Engineer: This site on the bacterial ribosomal protein bS18 mixes long, positively charged side chains with hydrophobic ones, so a binder faces both charge and grease. Ours is a nanobody, numbered sequentially along its chain.

The target sequence: MKRDRRRSRRRVCSFCVDKVEHVDYKDVGKLRRYITERGKILPRRISGNCAKHQRQVTIAIKRARMIALLPYTAE

The starting nanobody: QVQLVQSGGGLVQAGGSLRLSCAASVRLDSFALMGWYRQAPGKQRELVADISVDGSTLYADSGKGRFTISRDNAKNTVYLQMNRLKPEDTAVYYCHADGFDDIDDIAWGQGTQVTVSS

This is the structural model for those sequences.
């Protein structure tokens, strides 16, 4: 009823903590943290990324897929 | 269904220039990435360039310094300016657009032939 709400917090945006200005599409090790085993991009509620970095992660993953550094979603 | 309509290809002598256009049926800010692939006879399709919704660009080494990708949001069109063309640039060029969601919403243009004669 009252208060709370001390449920666990969602993940903090690691890109913000590390002061990342632009997400590097070539850093496949880091990008793999944000895709599932089947290659789907994690949604923000799971990734913990802020809106800005989630957009950049999405762009970076899609670029990496385009040059075959990361897989497309398997159906 | 998103449609991408390409124009601007053709035959040009080496050293010449061409500008490829790709017009989308929806606003360009609907896409995370738009860009161009090419496929020469007997070769695999390869990335040429892309541009993100944020304006950042990526160029493959084969065209770096000679090709410029740009977008005109008012016309829903992405352009690839190709300068100092070489016979090795001869290929069918395909425009593509990829949305923000992780679903199969990649759209492809119909392809346009670029032929560079020596």
């Amino acid at each position: 009823m009252k208060r709370d709400r001390r449920r666990s917090r969602r993940r903090v945006c690691s890109f913000c903590v590390d002061k990342v200005e632009h997400v590097d599409y070539k850093d496949v090790g880091k990008l793999r943290r944000y895709i599932t085993e089947r290659g789907k991009i994690l949604p923000r509620r799971i990734s913990g990324n802020c809106a800005k970095h989630q957009r950049q992660v999405t762009i970076a993953i899609k670029r990496a897929r385009m040059i075959a550094l990361l897989p497309y979603t398997a159906e | 269904q998103v449609q991408l309509v390409q124009s601007g290809g053709g035959l040009v002598q080496a050293g010449g220039s061409l500008r490829l256009s790709c017009a989308a049926s929806v606003r360009l800010d609907s896409f995370a990435l738009m860009g161009w692939y090419r496929q020469a006879p007997g070769k695999q399709r390869e990335l040429v360039a892309d541009i993100s919704v944020d304006g950042s660009t990526l160029y493959a080494d084969s065209g770096k310094g000679r090709f410029t990708i740009s977008r005109d949001n008012a016309k829903n069109t992405v352009y690839l300016q190709m300068n100092r063309l070489k016979p090795e640039d001869t290929a069918v060029y395909y425009c593509h657009a990829d949305g923000f969601d992780d679903i199969d919403d990649i759209a492809w243009g119909q392809g346009t032939q670029v032929t560079v004669s020596s």

Analyst: All structures and outcomes here are computed rather than measured, and real binding may differ.

Engineer: In the first round, how does S52L+S56N in the nanobody's CDR2 change affinity?

Analyst: It probably lowers it greatly. S52 rested against target I59, and S56 hydrogen-bonded to target R63. The variant has no reliable pose, so crowding by leucine is only a guess.

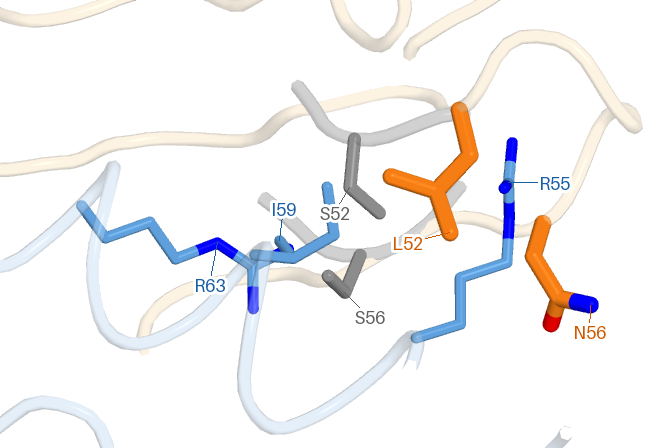
S52L+S56N near target R55, I59 and R63, with old side chains gray, new ones orange and target residues blue. Dashes in these pictures mark polar contacts in a single prediction; a bond that most other predictions lack is treated as absent in the text.

Engineer: Will the target be bound less tightly after D50Y+D54G+G99F?

Analyst: Yes, far less tightly, the model predicts. CDR2's D50 and D54 formed salt bridges with target R63 and R55, while G99 in CDR3 bonded to target K62 through its backbone. No dependable pose emerges; losing two charge pairs and adding a ring could each hurt.

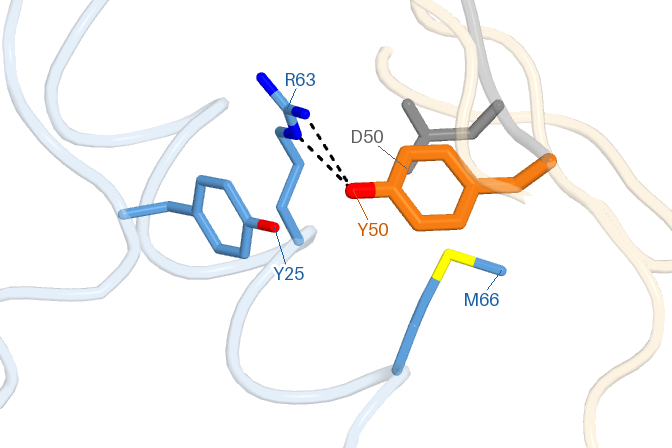
D50Y near target Y25, R63 and M66.

Engineer: Describe how S56D+H96W binds compared with the starting design.

Analyst: It is predicted to bind more tightly and becomes the working design. D56 keeps the backbone bond to target R63 and turns serine's side-chain hydrogen bond into a salt bridge. In CDR3, W96 meets target M66 as histidine did, with a larger ring suited to methionine. Either could explain the gain.

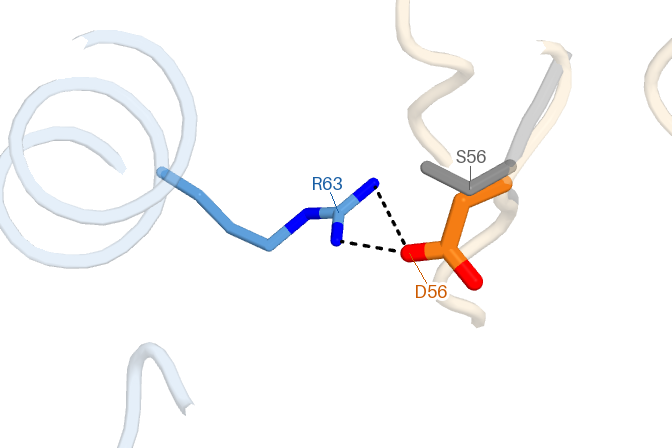
S56D beside target R63.

Engineer: What does G99S+D101E+D102N in CDR3 do to affinity?

Analyst: It probably raises it, and all three replacements carry forward. Positions 99 and 101 retain their backbone bonds to target K62. N102 gives up a salt bridge with target R65 but adds a backbone-to-backbone bond with target I41, while binder I103 gains contacts with target K40 and K62. The loop may simply sit better.

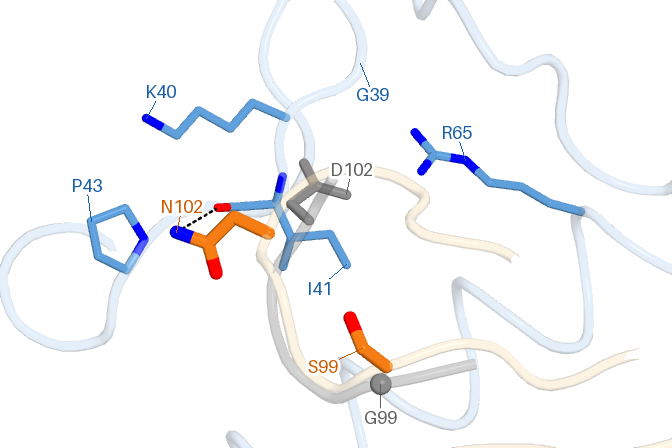
D102N+G99S near target K40, I41 and R65.

Engineer: Does D50W+S52D+L58W loosen binding?

Analyst: Yes, severely, by prediction. W50 spreads over target Y25, R63, M66 and I67, and D52 takes over its salt bridge to R63. But W58 only grazes Y25, where leucine lay against Y25 and R63, and binder Y37 and D56 each lose a hydrogen bond. Two large rings may disturb the fit.

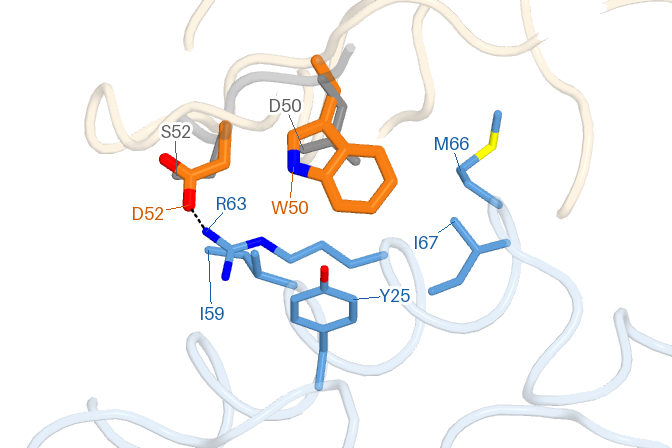
D50W+S52D near target Y25, I59, R63, M66 and I67.

Engineer: How does L33A+D98A+D104G compare with the working design?

Analyst: It is expected to bind much more weakly. CDR1's L33 lay against target K62 and R63, D98 paired with K62, and D104 paired with target R65 while touching Y72. All three side chains shrink and no credible pose remains, so their shares cannot be separated.

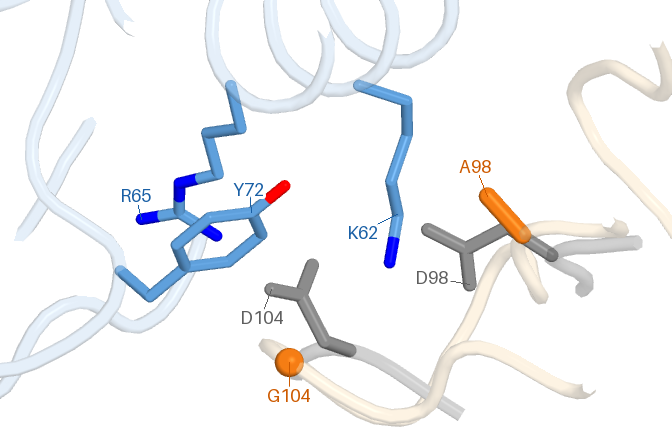
D104G+D98A near target K62, R65 and Y72.

Engineer: How is affinity affected by D56N+S99G?

Analyst: It probably falls. Both positions keep their backbone bonds, but neutral N56 offers target R63 a hydrogen bond in place of a salt bridge. That suggests the charge helps, although glycine could also loosen CDR3.

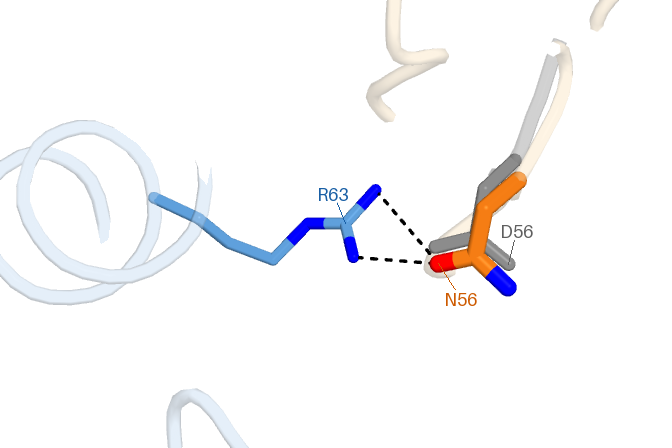
D56N beside target R63.

Engineer: Will D54Q+D56E weaken the hold on the target?

Analyst: Yes, a weaker hold is predicted. Q54 loses the salt bridge to target R55 and finds no lasting partner. E56 remains acidic, but trades its salt bridge with target R63 for a hydrogen bond to target H22. Side-chain length seems to matter alongside charge.

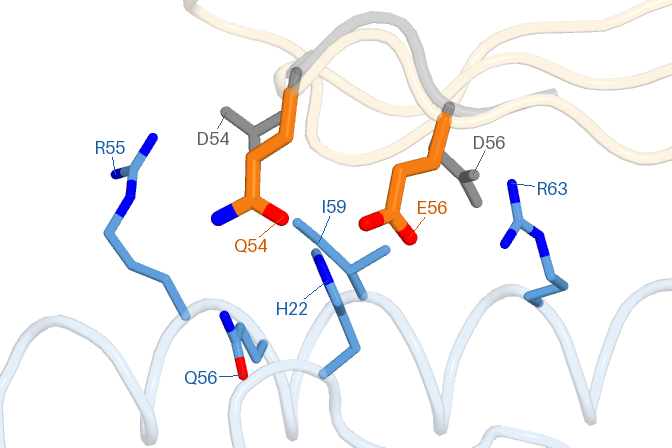
D56E+D54Q near target H22, R55 and R63.

Engineer: Describe the binding of S99N+D104A relative to the working design.

Analyst: Modelled binding is weaker. N99 hardly reaches target K62, losing serine's backbone bond, and binder E101 loses its bond there too. A104 still touches target Y72 but cannot pair with R65. New contacts from binder F31 apparently do not compensate.

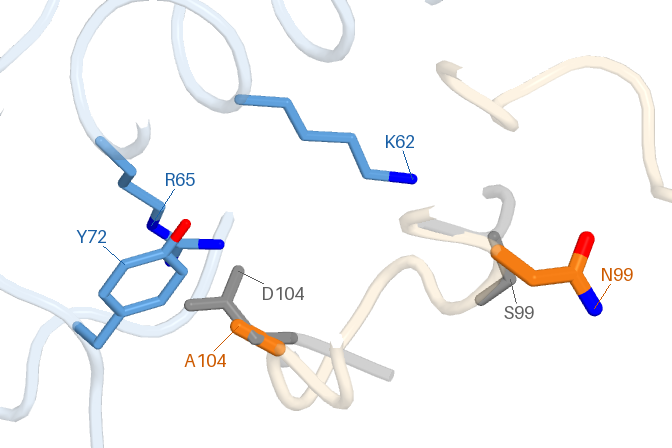
D104A+S99N near target K62, R65 and Y72.

Engineer: What happens to affinity with V53I+W96H+N102D?

Analyst: It probably drops. Position 53 skims target R55 and I59 either way, and H96 meets target M66 with a smaller ring. D102 regains the R65 salt bridge and bonds to target T73, but loses the backbone-to-backbone bond with I41. Binder Y37 also loses its hydrogen bond to M66, leaving several possible causes.

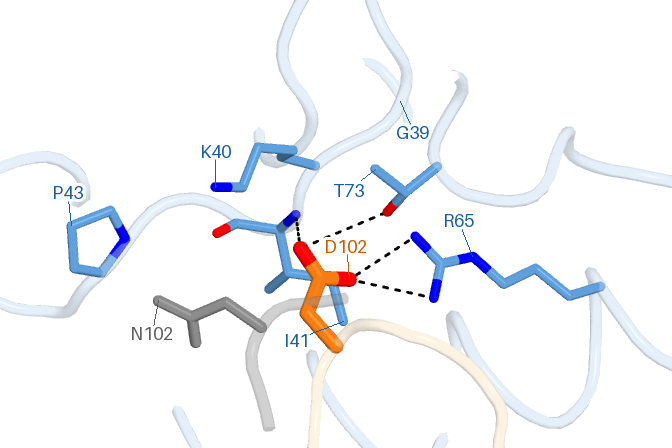
N102D near target I41, R65 and T73.

Engineer: Is the target held less tightly after D104Y+I106L?

Analyst: Yes, according to the model. Y104 keeps neither of aspartate's contacts with target R65 and Y72, while position 106 still just brushes target M66. Binder E101 and N102 lose their bonds to target K62 and I41, suggesting that the bulky ring unsettles CDR3.

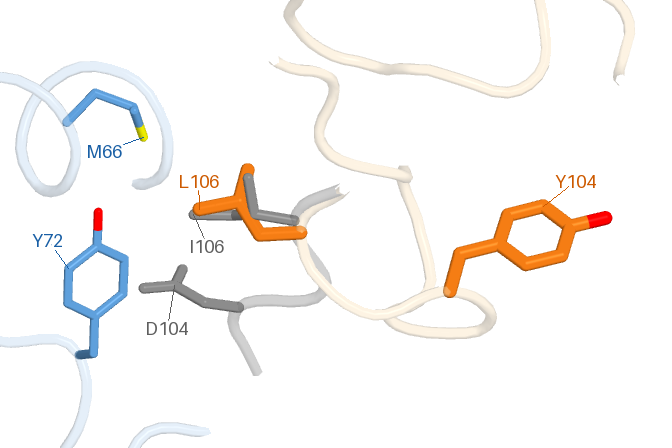
D104Y+I106L near target M66 and Y72, with the old binder laid onto the new pose.

Engineer: How does D98N+N102D bind beside the working design?

Analyst: About equally, by prediction, and it is not adopted. N98 lies against target K62 without the salt bridge. D102 loses one hydrogen bond to target I41 but preserves the backbone-to-backbone one. That backbone pairing may matter more than the side chain, though the replacements could offset each other.

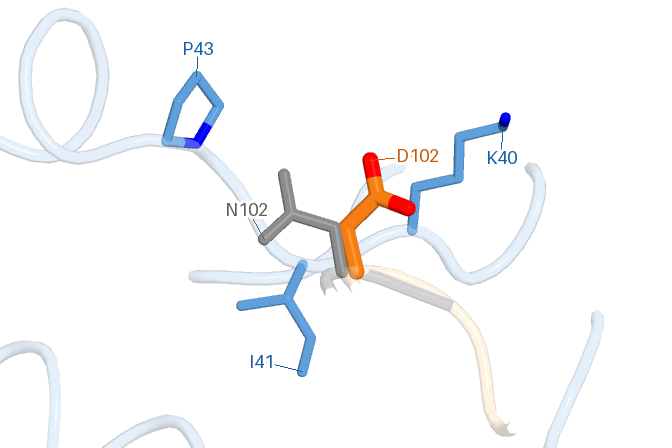
N102D near target K40, I41 and P43.

Engineer: How does S52T+D104A change affinity?

Analyst: It probably raises it, and both join the working design. T52 stays against target I59 with an extra methyl group, and binder F100 now reaches I59 too. A104 keeps target Y72 and drops the R65 salt bridge, which thus looks dispensable. D104A also appeared in the weaker variant with S99N, so its partner replacement seems to matter.

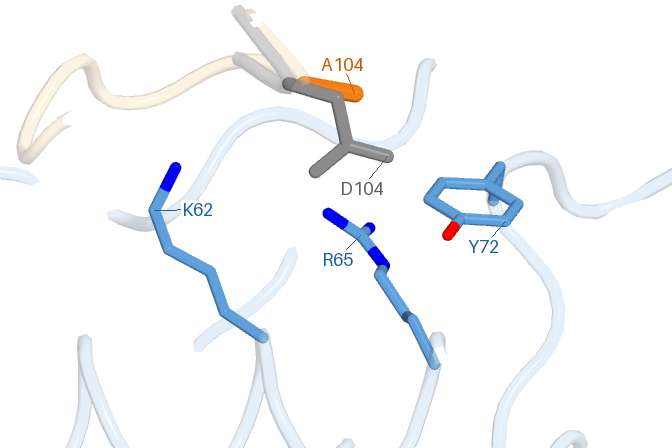
D104A near target K62, R65 and Y72.

Engineer: Will L58Y+W96V make binding less tight?

Analyst: Yes, far less in the prediction. L58 touched target Y25, R63 and I67, whereas Y58 keeps only R63. V96 still meets target M66, but with less surface to offer. The pose shifts, and hydrogen bonds from binder Y37 and D56 disappear, suggesting a poorer fit across the hydrophobic patch.

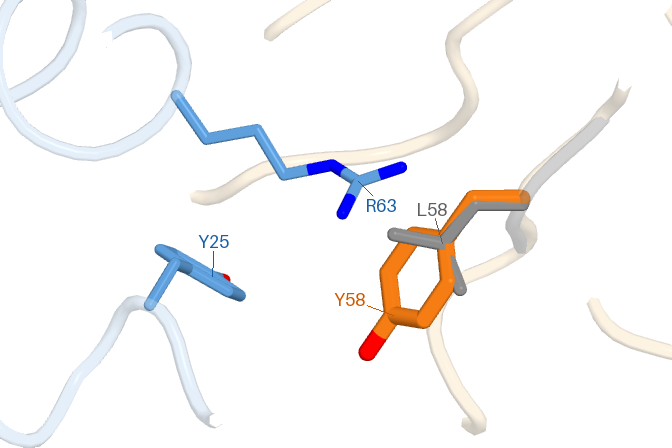
L58Y near target Y25 and R63, with the old binder laid onto the new pose.

Engineer: Describe how A32W+D98N compares with the working design.

Analyst: It is expected to bind far more weakly, with no trustworthy pose. A32 in CDR1 lightly touched target I59 and K62, and D98 paired with K62. Since D98N was tolerated alongside N102D, crowding by tryptophan is the likelier cause.

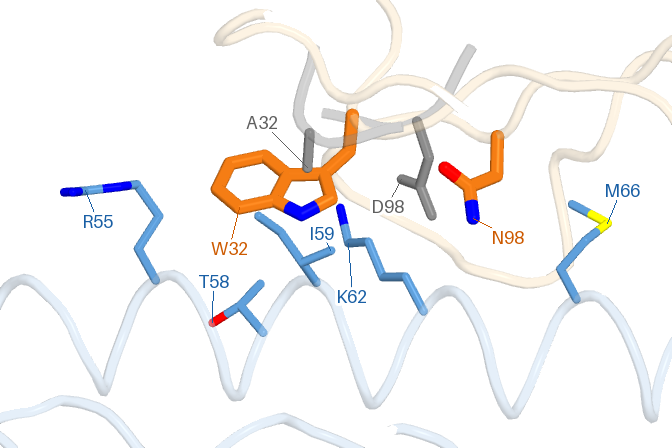
A32W+D98N near target T58, I59 and K62.

Engineer: What does D56P+F100V do to affinity?

Analyst: It probably lowers it sharply. Proline has neither a charge nor a backbone NH, and both bonds from position 56 to target R63 vanish. F100 covered target R55 and I59, while the smaller valine only skims T58 and K62. Both losses plausibly contribute.

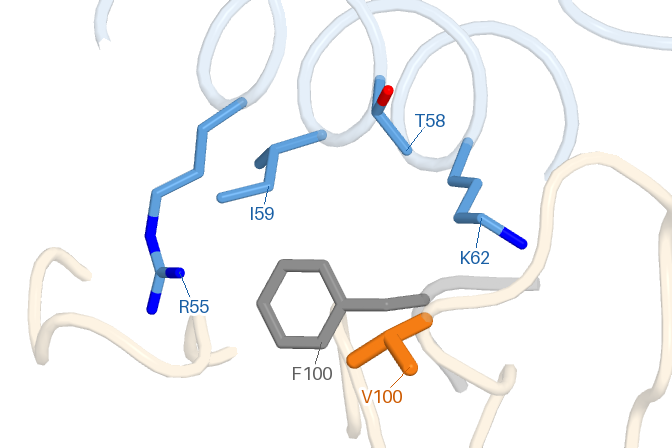
F100V near target R55, T58, I59 and K62.

Engineer: Which design comes out best overall?

Analyst: The one carrying S52T+S56D+H96W+G99S+D101E+D102N+D104A. It is predicted to bind far better than the start, with moderate confidence in its interface.

Its sequence: QVQLVQSGGGLVQAGGSLRLSCAASVRLDSFALMGWYRQAPGKQRELVADITVDGDTLYADSGKGRFTISRDNAKNTVYLQMNRLKPEDTAVYYCWADSFENIADIAWGQGTQVTVSS

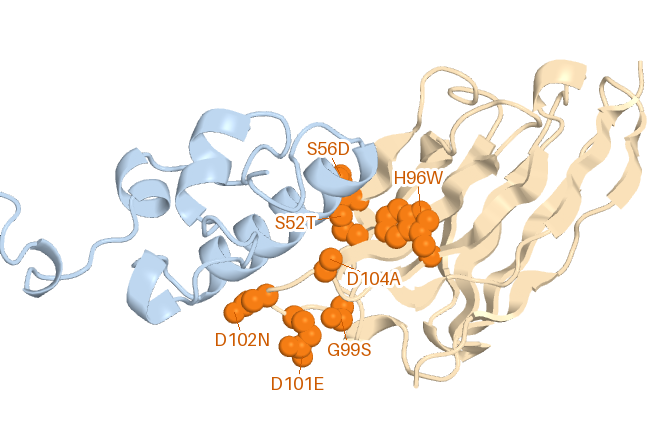
The final complex, with the target pale blue, the binder pale orange and side chains that differ from the start as orange spheres.

Engineer: What does this target want from a binder?

Analyst: The predictions favor short acids facing its basic helix: binder D50 and D56 at target R63, and D54 at R55. Target K62 takes backbone bonds from binder 99, 101 and 103, with a small residue at 99; its salt bridge with D98 appears less essential. Binder N102 pairs with the backbone of target I41.

Nonpolar contacts complete the interface: binder W96 and Y37 on target M66, L58 on Y25 and I67, T52 and F100 on I59, L33 along K62 and R63, and a small A104 on Y72.

The predictions argue against large rings at binder 32, 50, 58 and 104, shrinking 96 or 100, and neutralizing or lengthening D56. Each of those changes came with other replacements, so these remain inferences.